# An antibody Fv against a bacterial DUF1540 protein

The starting design was an antibody Fv that sat on a bacterial DUF1540 domain-containing protein, touching it with both chains.

Target: MACGCGSTNGDGKKICDLVRSKGFEAMPTKVEHTIECTCGKEFKMTQLVQDCPHCGITYAVTPCSSDKKENIASCGENY

Starting design: VH: QVQLVESGGNVVQPGRSLRLSCTASGFTISDAFMHWVRQAPDKGLEWVAIIRVVESMKFYADSVKGRFTISRDNSKDTLYLQMNSLRAEDTAVYYCAKQTDPDTGSRAMDVWGQGTTVTVSS VL: DIQMTQSPSTLSASVGDRVTITCRASQSIYRELAWYQQKPGKAPKLLIYKASNLQSGVPSRFSGSGSGTEFTLTISGLQPDDFATYYCQQDLDWYTFGQGTKVEIK

Predicted starting complex, target first:
Amino acid sequence: MACGCGSTNGDGKKICDLVRSKGFEAMPTKVEHTIECTCGKEFKMTQLVQDCPHCGITYAVTPCSSDKKENIASCGENY
Amino acid sequence: QVQLVESGGNVVQPGRSLRLSCTASGFTISDAFMHWVRQAPDKGLEWVAIIRVVESMKFYADSVKGRFTISRDNSKDTLYLQMNSLRAEDTAVYYCAKQTDPDTGSRAMDVWGQGTTVTVSS
Amino acid sequence: DIQMTQSPSTLSASVGDRVTITCRASQSIYRELAWYQQKPGKAPKLLIYKASNLQSGVPSRFSGSGSGTEFTLTISGLQPDDFATYYCQQDLDWYTFGQGTKVEIK
Repeated sequence: MACGCGSTNGDGKKICDLVRSKGFEAMPTKVEHTIECTCGKEFKMTQLVQDCPHCGITYAVTPCSSDKKENIASCGENY
Repeated sequence: QVQLVESGGNVVQPGRSLRLSCTASGFTISDAFMHWVRQAPDKGLEWVAIIRVVESMKFYADSVKGRFTISRDNSKDTLYLQMNSLRAEDTAVYYCAKQTDPDTGSRAMDVWGQGTTVTVSS
Repeated sequence: DIQMTQSPSTLSASVGDRVTITCRASQSIYRELAWYQQKPGKAPKLLIYKASNLQSGVPSRFSGSGSGTEFTLTISGLQPDDFATYYCQQDLDWYTFGQGTKVEIK
């Protein structure tokens, strides 16, 4: 699958919109990540768009960038 | 099996308050995102409120914000909806609902109670 | 706010028919849509989540499709148990239900 990574400058909503527009939201990340959510809890991120199971904050990453935790961005409390 | 049972619905006058309860069995209520959804007579469904696993994460539809408060008592596995300043348009059957498990990737509501009826009339 | 419009409002059908219900969103909701069934005096029951995923325990005659702004629920080979009202719901940006589609016996 061709990597369609454009720069979103860390804007999580733009990343989330991009990934969802391509239908990739349930695609696995290249590597499983442990996310330290801003709610203070941790969760395992395994898909390109995923909600924190504790507080519901949505996180997103593009397919090309999904091998590195620092590329994962917050999309909001319910997006 | 997983069940939700609402109670506390009543006939009340406008401006009064009412508290609804929803008792969960077959799962721990504090481990799930929980919702209230209402349905006016012969009308469709309207989302009202959510409380998440992080208890401070409470959100409301604009139509009830400032008047309704969602809460829970984890020791009783019970969800509450405190309804203040009730209006005629709050007349509805009130359902509590459990959001699907996070591993589904979905925000849909997979378990519903049978509802409790609130009538606000003079 | 994202608005959800269903069509038709009421649909008459016979047992064995193929029934299609449409749900339209006022803006793209991608695949963030659920379908529910509700019978009179009963609670809603989840049928489909994420536009096309069949909920556990729901008969395979139910299917969902669509993305973006237009979605369909299809019942292939309508059964007596399927006469009910059906609601779509977006869950991208909070929660909004369609107004419902009543499927009744012809």

Numbering runs sequentially along each chain. Binder residues are labelled heavy or light, and all others belong to the target. Every structure, and every gain, loss or tie described here, was computed rather than measured.

Heavy F33, V53 and V54 gathered around the target's P53–G56 stretch, with both valines making backbone hydrogen bonds to H54. Heavy R52, M57 and F59 met E77, while heavy R107 formed a salt bridge with D51. Light Y30, E32 and L92 surrounded the helical R20, and light W94 rested on N78.

## The heavy chain around P53–G56 and D51

Due to heavy F33->M, the predicted interaction was weakened. The phenylalanine in CDR-H1 had lain against P53, H54 and G56, whereas methionine no longer reached G56. A flat ring probably covers this stretch better than a flexible chain. The starting design remained the current lead.

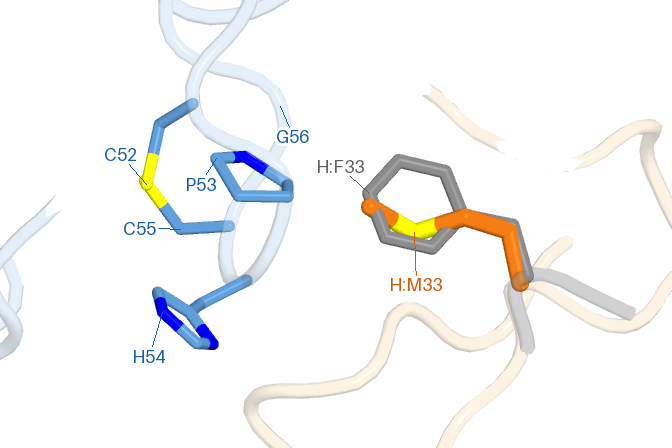
Heavy F33->M beside target P53, H54 and G56, with the old side chain gray, the new one orange and the target's residues blue. Each close-up shows one of several predicted models, with close polar atoms joined by dashes; the description keeps to bonds found in a majority of the models.

With heavy R52->I + heavy R107->H, the binder was predicted to grip far worse, and no reliable pose emerged. Heavy R52 had hydrogen-bonded to N78 and the C55 and E77 backbone, and heavy R107 had tied together D51, T58 and the Y79 backbone. Isoleucine cannot donate side-chain hydrogen bonds, and histidine is short and mostly uncharged, so either edit could have been responsible.

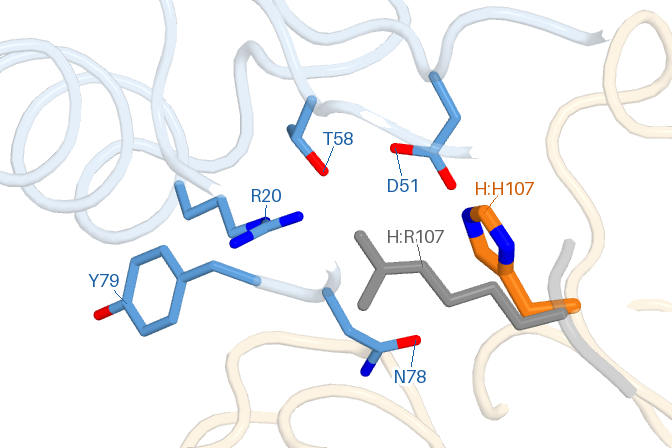
Heavy R107->H, overlaid on the earlier pose, with target D51, T58 and Y79.

Once heavy F33->Y + heavy R52->K were made, the modelled grip was far looser than the current lead's, with no dependable placement. Both edits looked conservative, but one added a hydroxyl near P53–G56 and the other reduced the hydrogen-bond donors facing C55, E77 and N78. This mutant could not separate them.

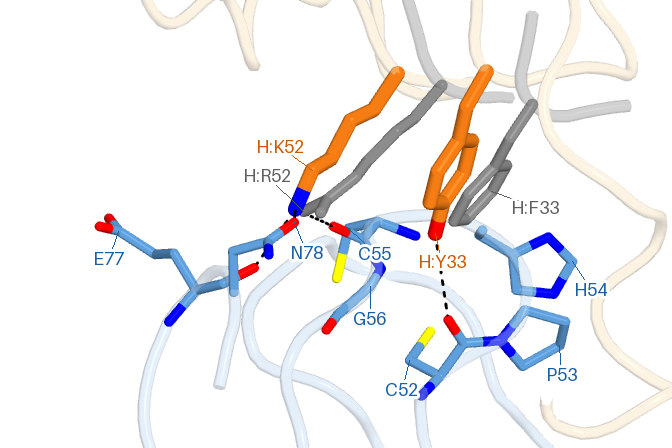
Heavy F33->Y + heavy R52->K near target P53–G56, E77 and N78.

## CDR-H2 and the light-chain contacts

Heavy M57->K + light L92->G was tried, and predicted binding held about steady. Lysine kept methionine's packing on C55 and E77 and added a salt bridge to E77. Glycine gave up leucine's contact with R20 and only grazed N78 and Y79. A gain may have cancelled a loss, and the pair was not kept.

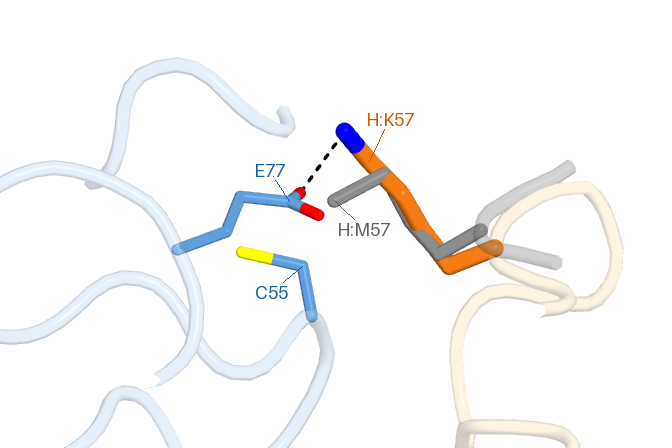
Heavy M57->K beside target C55 and E77.

The mutant bearing heavy V54->F + light W94->Q was predicted to stick far worse than the current lead and could not be placed convincingly. The valine had nestled against C39, H54 and C55, and the tryptophan had covered N78. Crowding at the first site or lost surface at the second could explain the result.

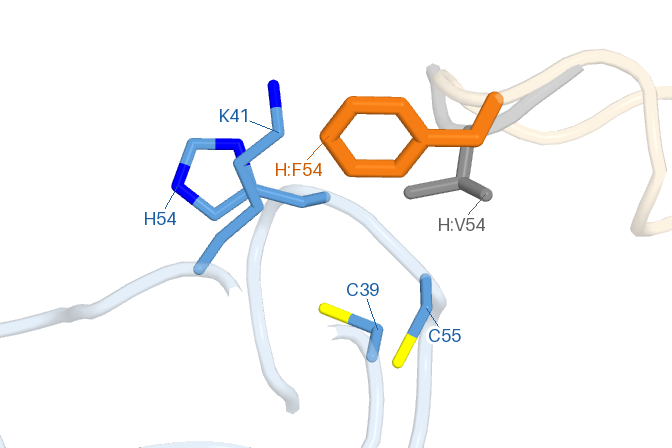
Heavy V54->F, overlaid on the earlier pose, with target C39, H54 and C55.

Due to light Y30->S, the computed interaction was severely undermined, leaving no trustworthy pose. This CDR-L1 tyrosine had hydrogen-bonded to D17 and packed on R20 and S21. Serine retains a hydroxyl but lacks the ring's reach and surface, which were presumably what this helix needed.

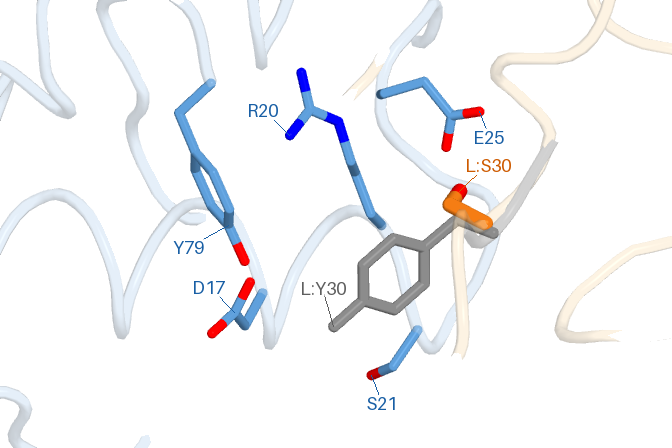
Light Y30->S, overlaid on the earlier pose, with target D17, R20 and S21.

## Around E77, N78 and Y79

With heavy M57->K alone, the binder was predicted to grip better, and this mutant became the current lead. Lysine still lay against C55 but traded methionine's packing on E77 for a salt bridge, and heavy R52 gained a salt bridge to E77 too. Positive charge seemed to suit this acidic spot. By comparison, light L92->G had probably masked the benefit earlier.

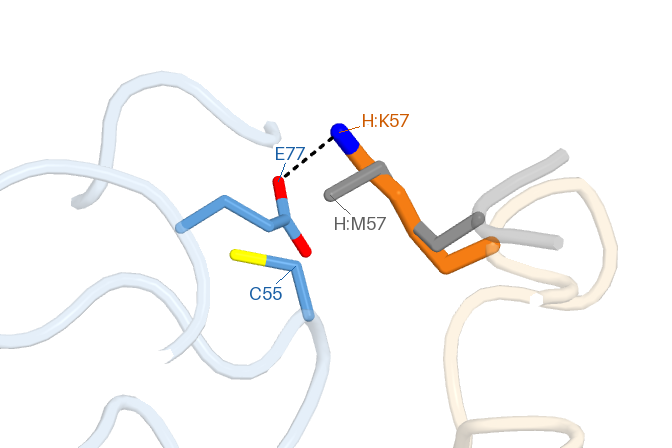
Heavy M57->K with target C55 and E77.

Once heavy R52->K was made, the expected grip was about as tight as the current lead's, so the edit was not adopted. Lysine kept the C55 packing and E77 salt bridge but lost the G56 contact and the hydrogen bonds to N78 and the C55 backbone. Those appeared dispensable here. That cast suspicion on heavy F33->Y in the earlier pair, although that mutant had also lacked heavy K57.

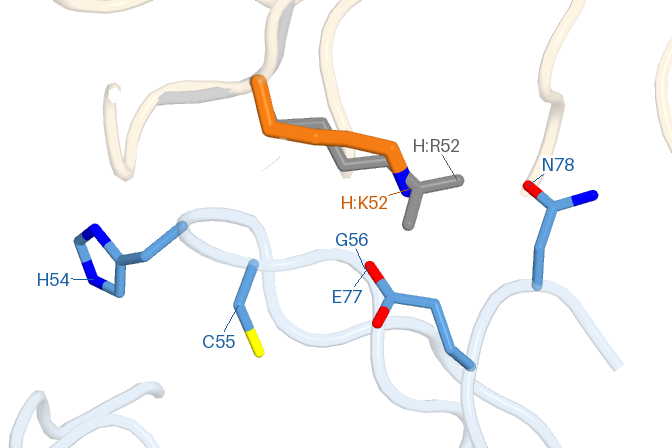
Heavy R52->K among target C55, G56, E77 and N78.

Heavy R52->K + light D93->R was tried, and binding rose in the model, so both edits entered the current lead. Heavy K52 now packed on C55 and hydrogen-bonded to N78. In CDR-L3, the aspartate had merely brushed N78, but arginine packed on Y79 and hydrogen-bonded to its side chain and backbone, despite the like charge of nearby R20. Since the lysine alone had been neutral, the arginine likely supplied the gain.

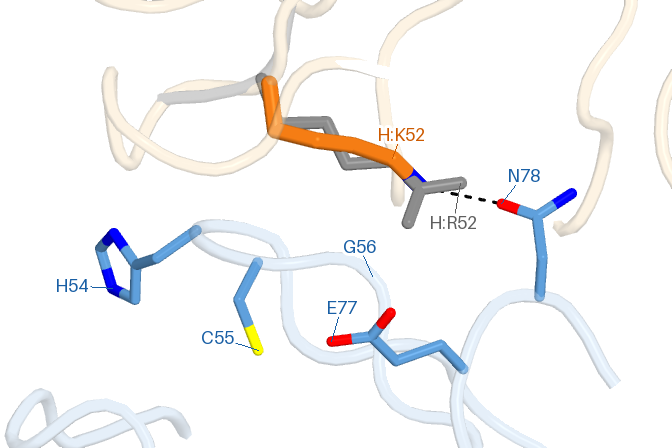
Heavy R52->K near target C55, E77 and N78.

The mutant bearing light R93->M was predicted to stick worse than the current lead, so arginine stayed. Methionine lost the hydrogen bonds to Y79 and made only glancing contact with it and N78. A new hydrogen bond from heavy K52 to the C55 backbone did not compensate. Length alone seemed insufficient without arginine's charged, hydrogen-donating tip.

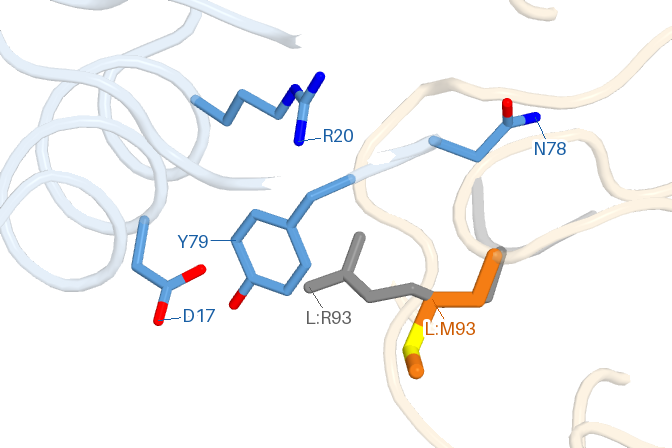
Light R93->M near target R20, N78 and Y79.

## CDR-H3 and the neighbouring loops

Due to heavy P102->N + heavy G105->N, the predicted interaction was reinforced, and both edits joined the current lead. Heavy N102 preserved proline's packing on P53 and added hydrogen bonds to Q50 and the D51 backbone. Where glycine had scarcely reached Q47, heavy N105 packed on E25, A26 and Q47 and hydrogen-bonded to Q47 and the E25 and V49 backbone. Heavy R107 also picked up the N78 backbone. Small amides, which both donate and accept hydrogen bonds, plausibly suited this polar surface, though neither edit was tested alone.

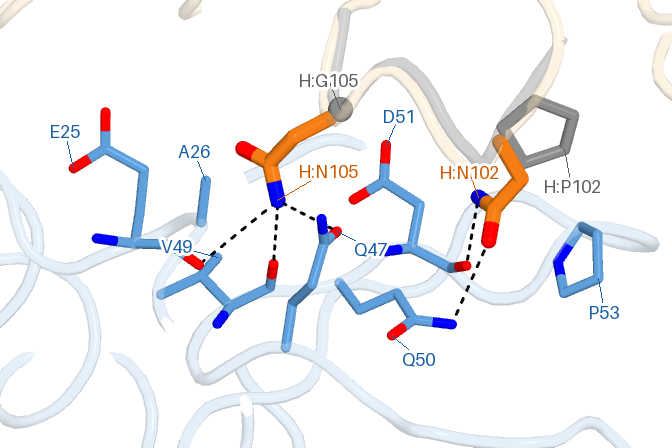
Heavy P102->N + heavy G105->N against target E25, Q47, V49, Q50, D51 and P53.

With heavy V53->E + light Y95->L, the modelled grip was far worse and the pose became uncertain. The valine had packed on H54 and paired with its backbone, an arrangement that a charged, flexible glutamate might disturb. Light Y95 had no consistent target contact, but it could have been supporting the binding loops.

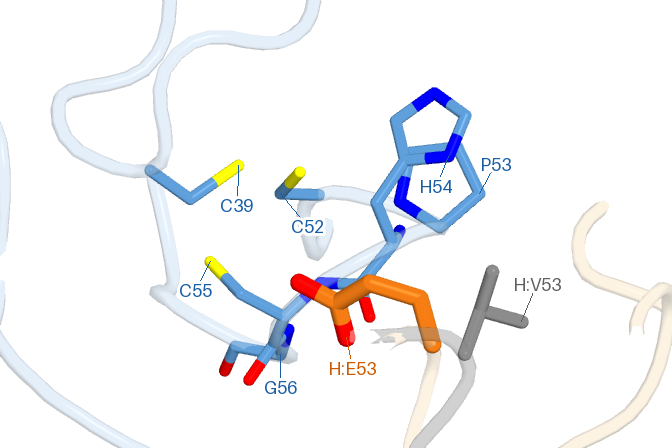
Heavy V53->E, overlaid on the earlier pose, with target P53, H54 and C55.

Once heavy K52->S + light Y95->H were made, the binder was expected to hold far more loosely than the current lead, without a credible pose. In the current lead, heavy K52 touched C55, hydrogen-bonded to N78 and formed a salt bridge with E77. Serine lacks the length and charge for that role, but an indirect effect of replacing light Y95 remained possible.

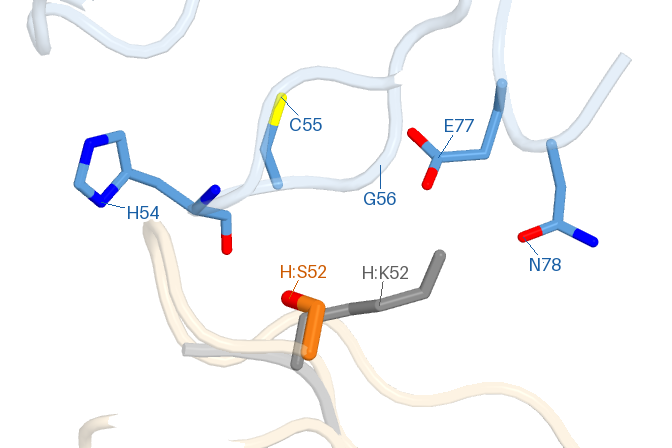
Heavy K52->S, overlaid on the earlier pose, with target C55, E77 and N78.

Heavy K57->Y + heavy R107->Y was tried, and computed binding dropped sharply, with no settled placement. The edits removed the charges that had paired with E77 and D51, respectively. Rigid rings probably could not replace those salt bridges, though the cost of each edit was unresolved.

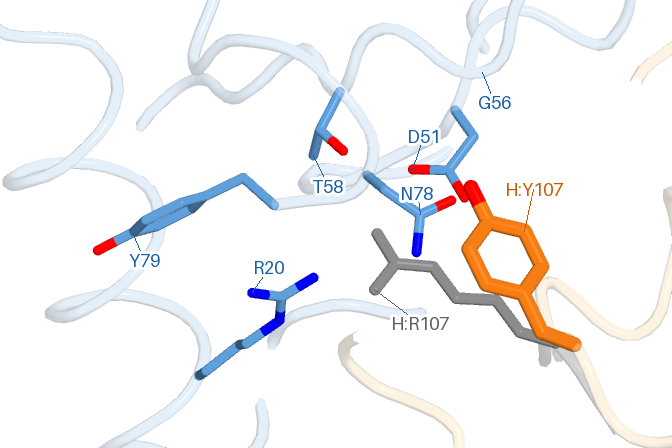
Heavy R107->Y, overlaid on the earlier pose, with target D51, T58, N78 and Y79.

The mutant bearing heavy V53->Q + heavy R107->L was predicted to stick far worse than the current lead, again without a reliable pose. Leucine could reproduce neither arginine's salt bridge to D51 nor its hydrogen bonds to T58 and the N78 and Y79 backbone. Glutamine may also have unsettled the valine's fit against H54.

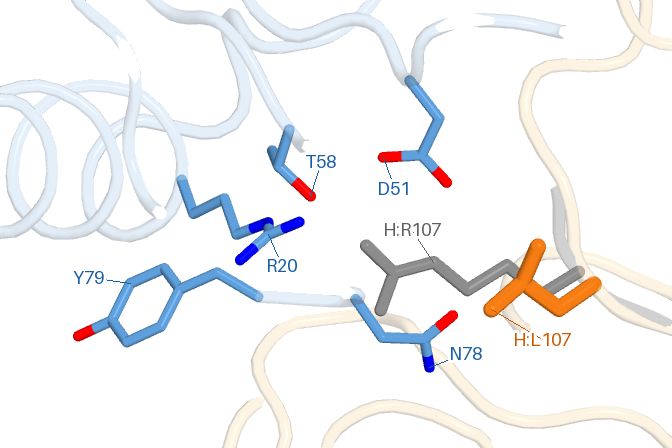
Heavy V53->Q's partner edit, heavy R107->L, overlaid on the earlier pose, with target D51, T58, N78 and Y79.

## What the target wants

The best design carried heavy R52->K + heavy M57->K + heavy P102->N + heavy G105->N + light D93->R. It was predicted to bind far better than the start, with a confidently modelled interface.

Final design: VH: QVQLVESGGNVVQPGRSLRLSCTASGFTISDAFMHWVRQAPDKGLEWVAIIKVVESKKFYADSVKGRFTISRDNSKDTLYLQMNSLRAEDTAVYYCAKQTDNDTNSRAMDVWGQGTTVTVSS VL: DIQMTQSPSTLSASVGDRVTITCRASQSIYRELAWYQQKPGKAPKLLIYKASNLQSGVPSRFSGSGSGTEFTLTISGLQPDDFATYYCQQDLRWYTFGQGTKVEIK

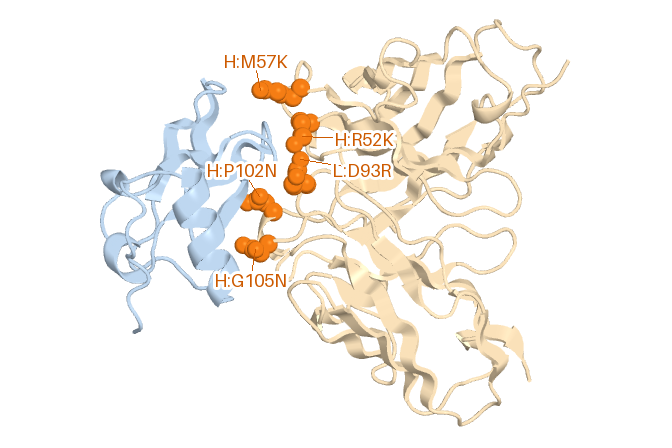
The whole final complex, with the target pale blue, the binder pale orange and side chains that differ from the start as orange spheres.

The predictions favored long, positive side chains facing the target's acidic residues: lysine at heavy 57 and lysine or arginine at heavy 52 for E77, and arginine at heavy 107 for D51. Arginine was also preferred at light 93, although its Y79 contacts were not evident in the final model. Asparagines at heavy 102 and 105, taken together, suited the polar surface around E25 and Q47–D51.

The models also favored phenylalanine at heavy 33 over P53–G56 and tyrosine at light 30 against the R20 helix, and argued against methionine and serine at those respective sites. Heavy V53, V54 and R107 and light L92, W94 and Y95 looked worth preserving, but each was changed only alongside another edit. Above all, the predictions favored adding polar contacts while avoiding the loss of existing rings and positive charges.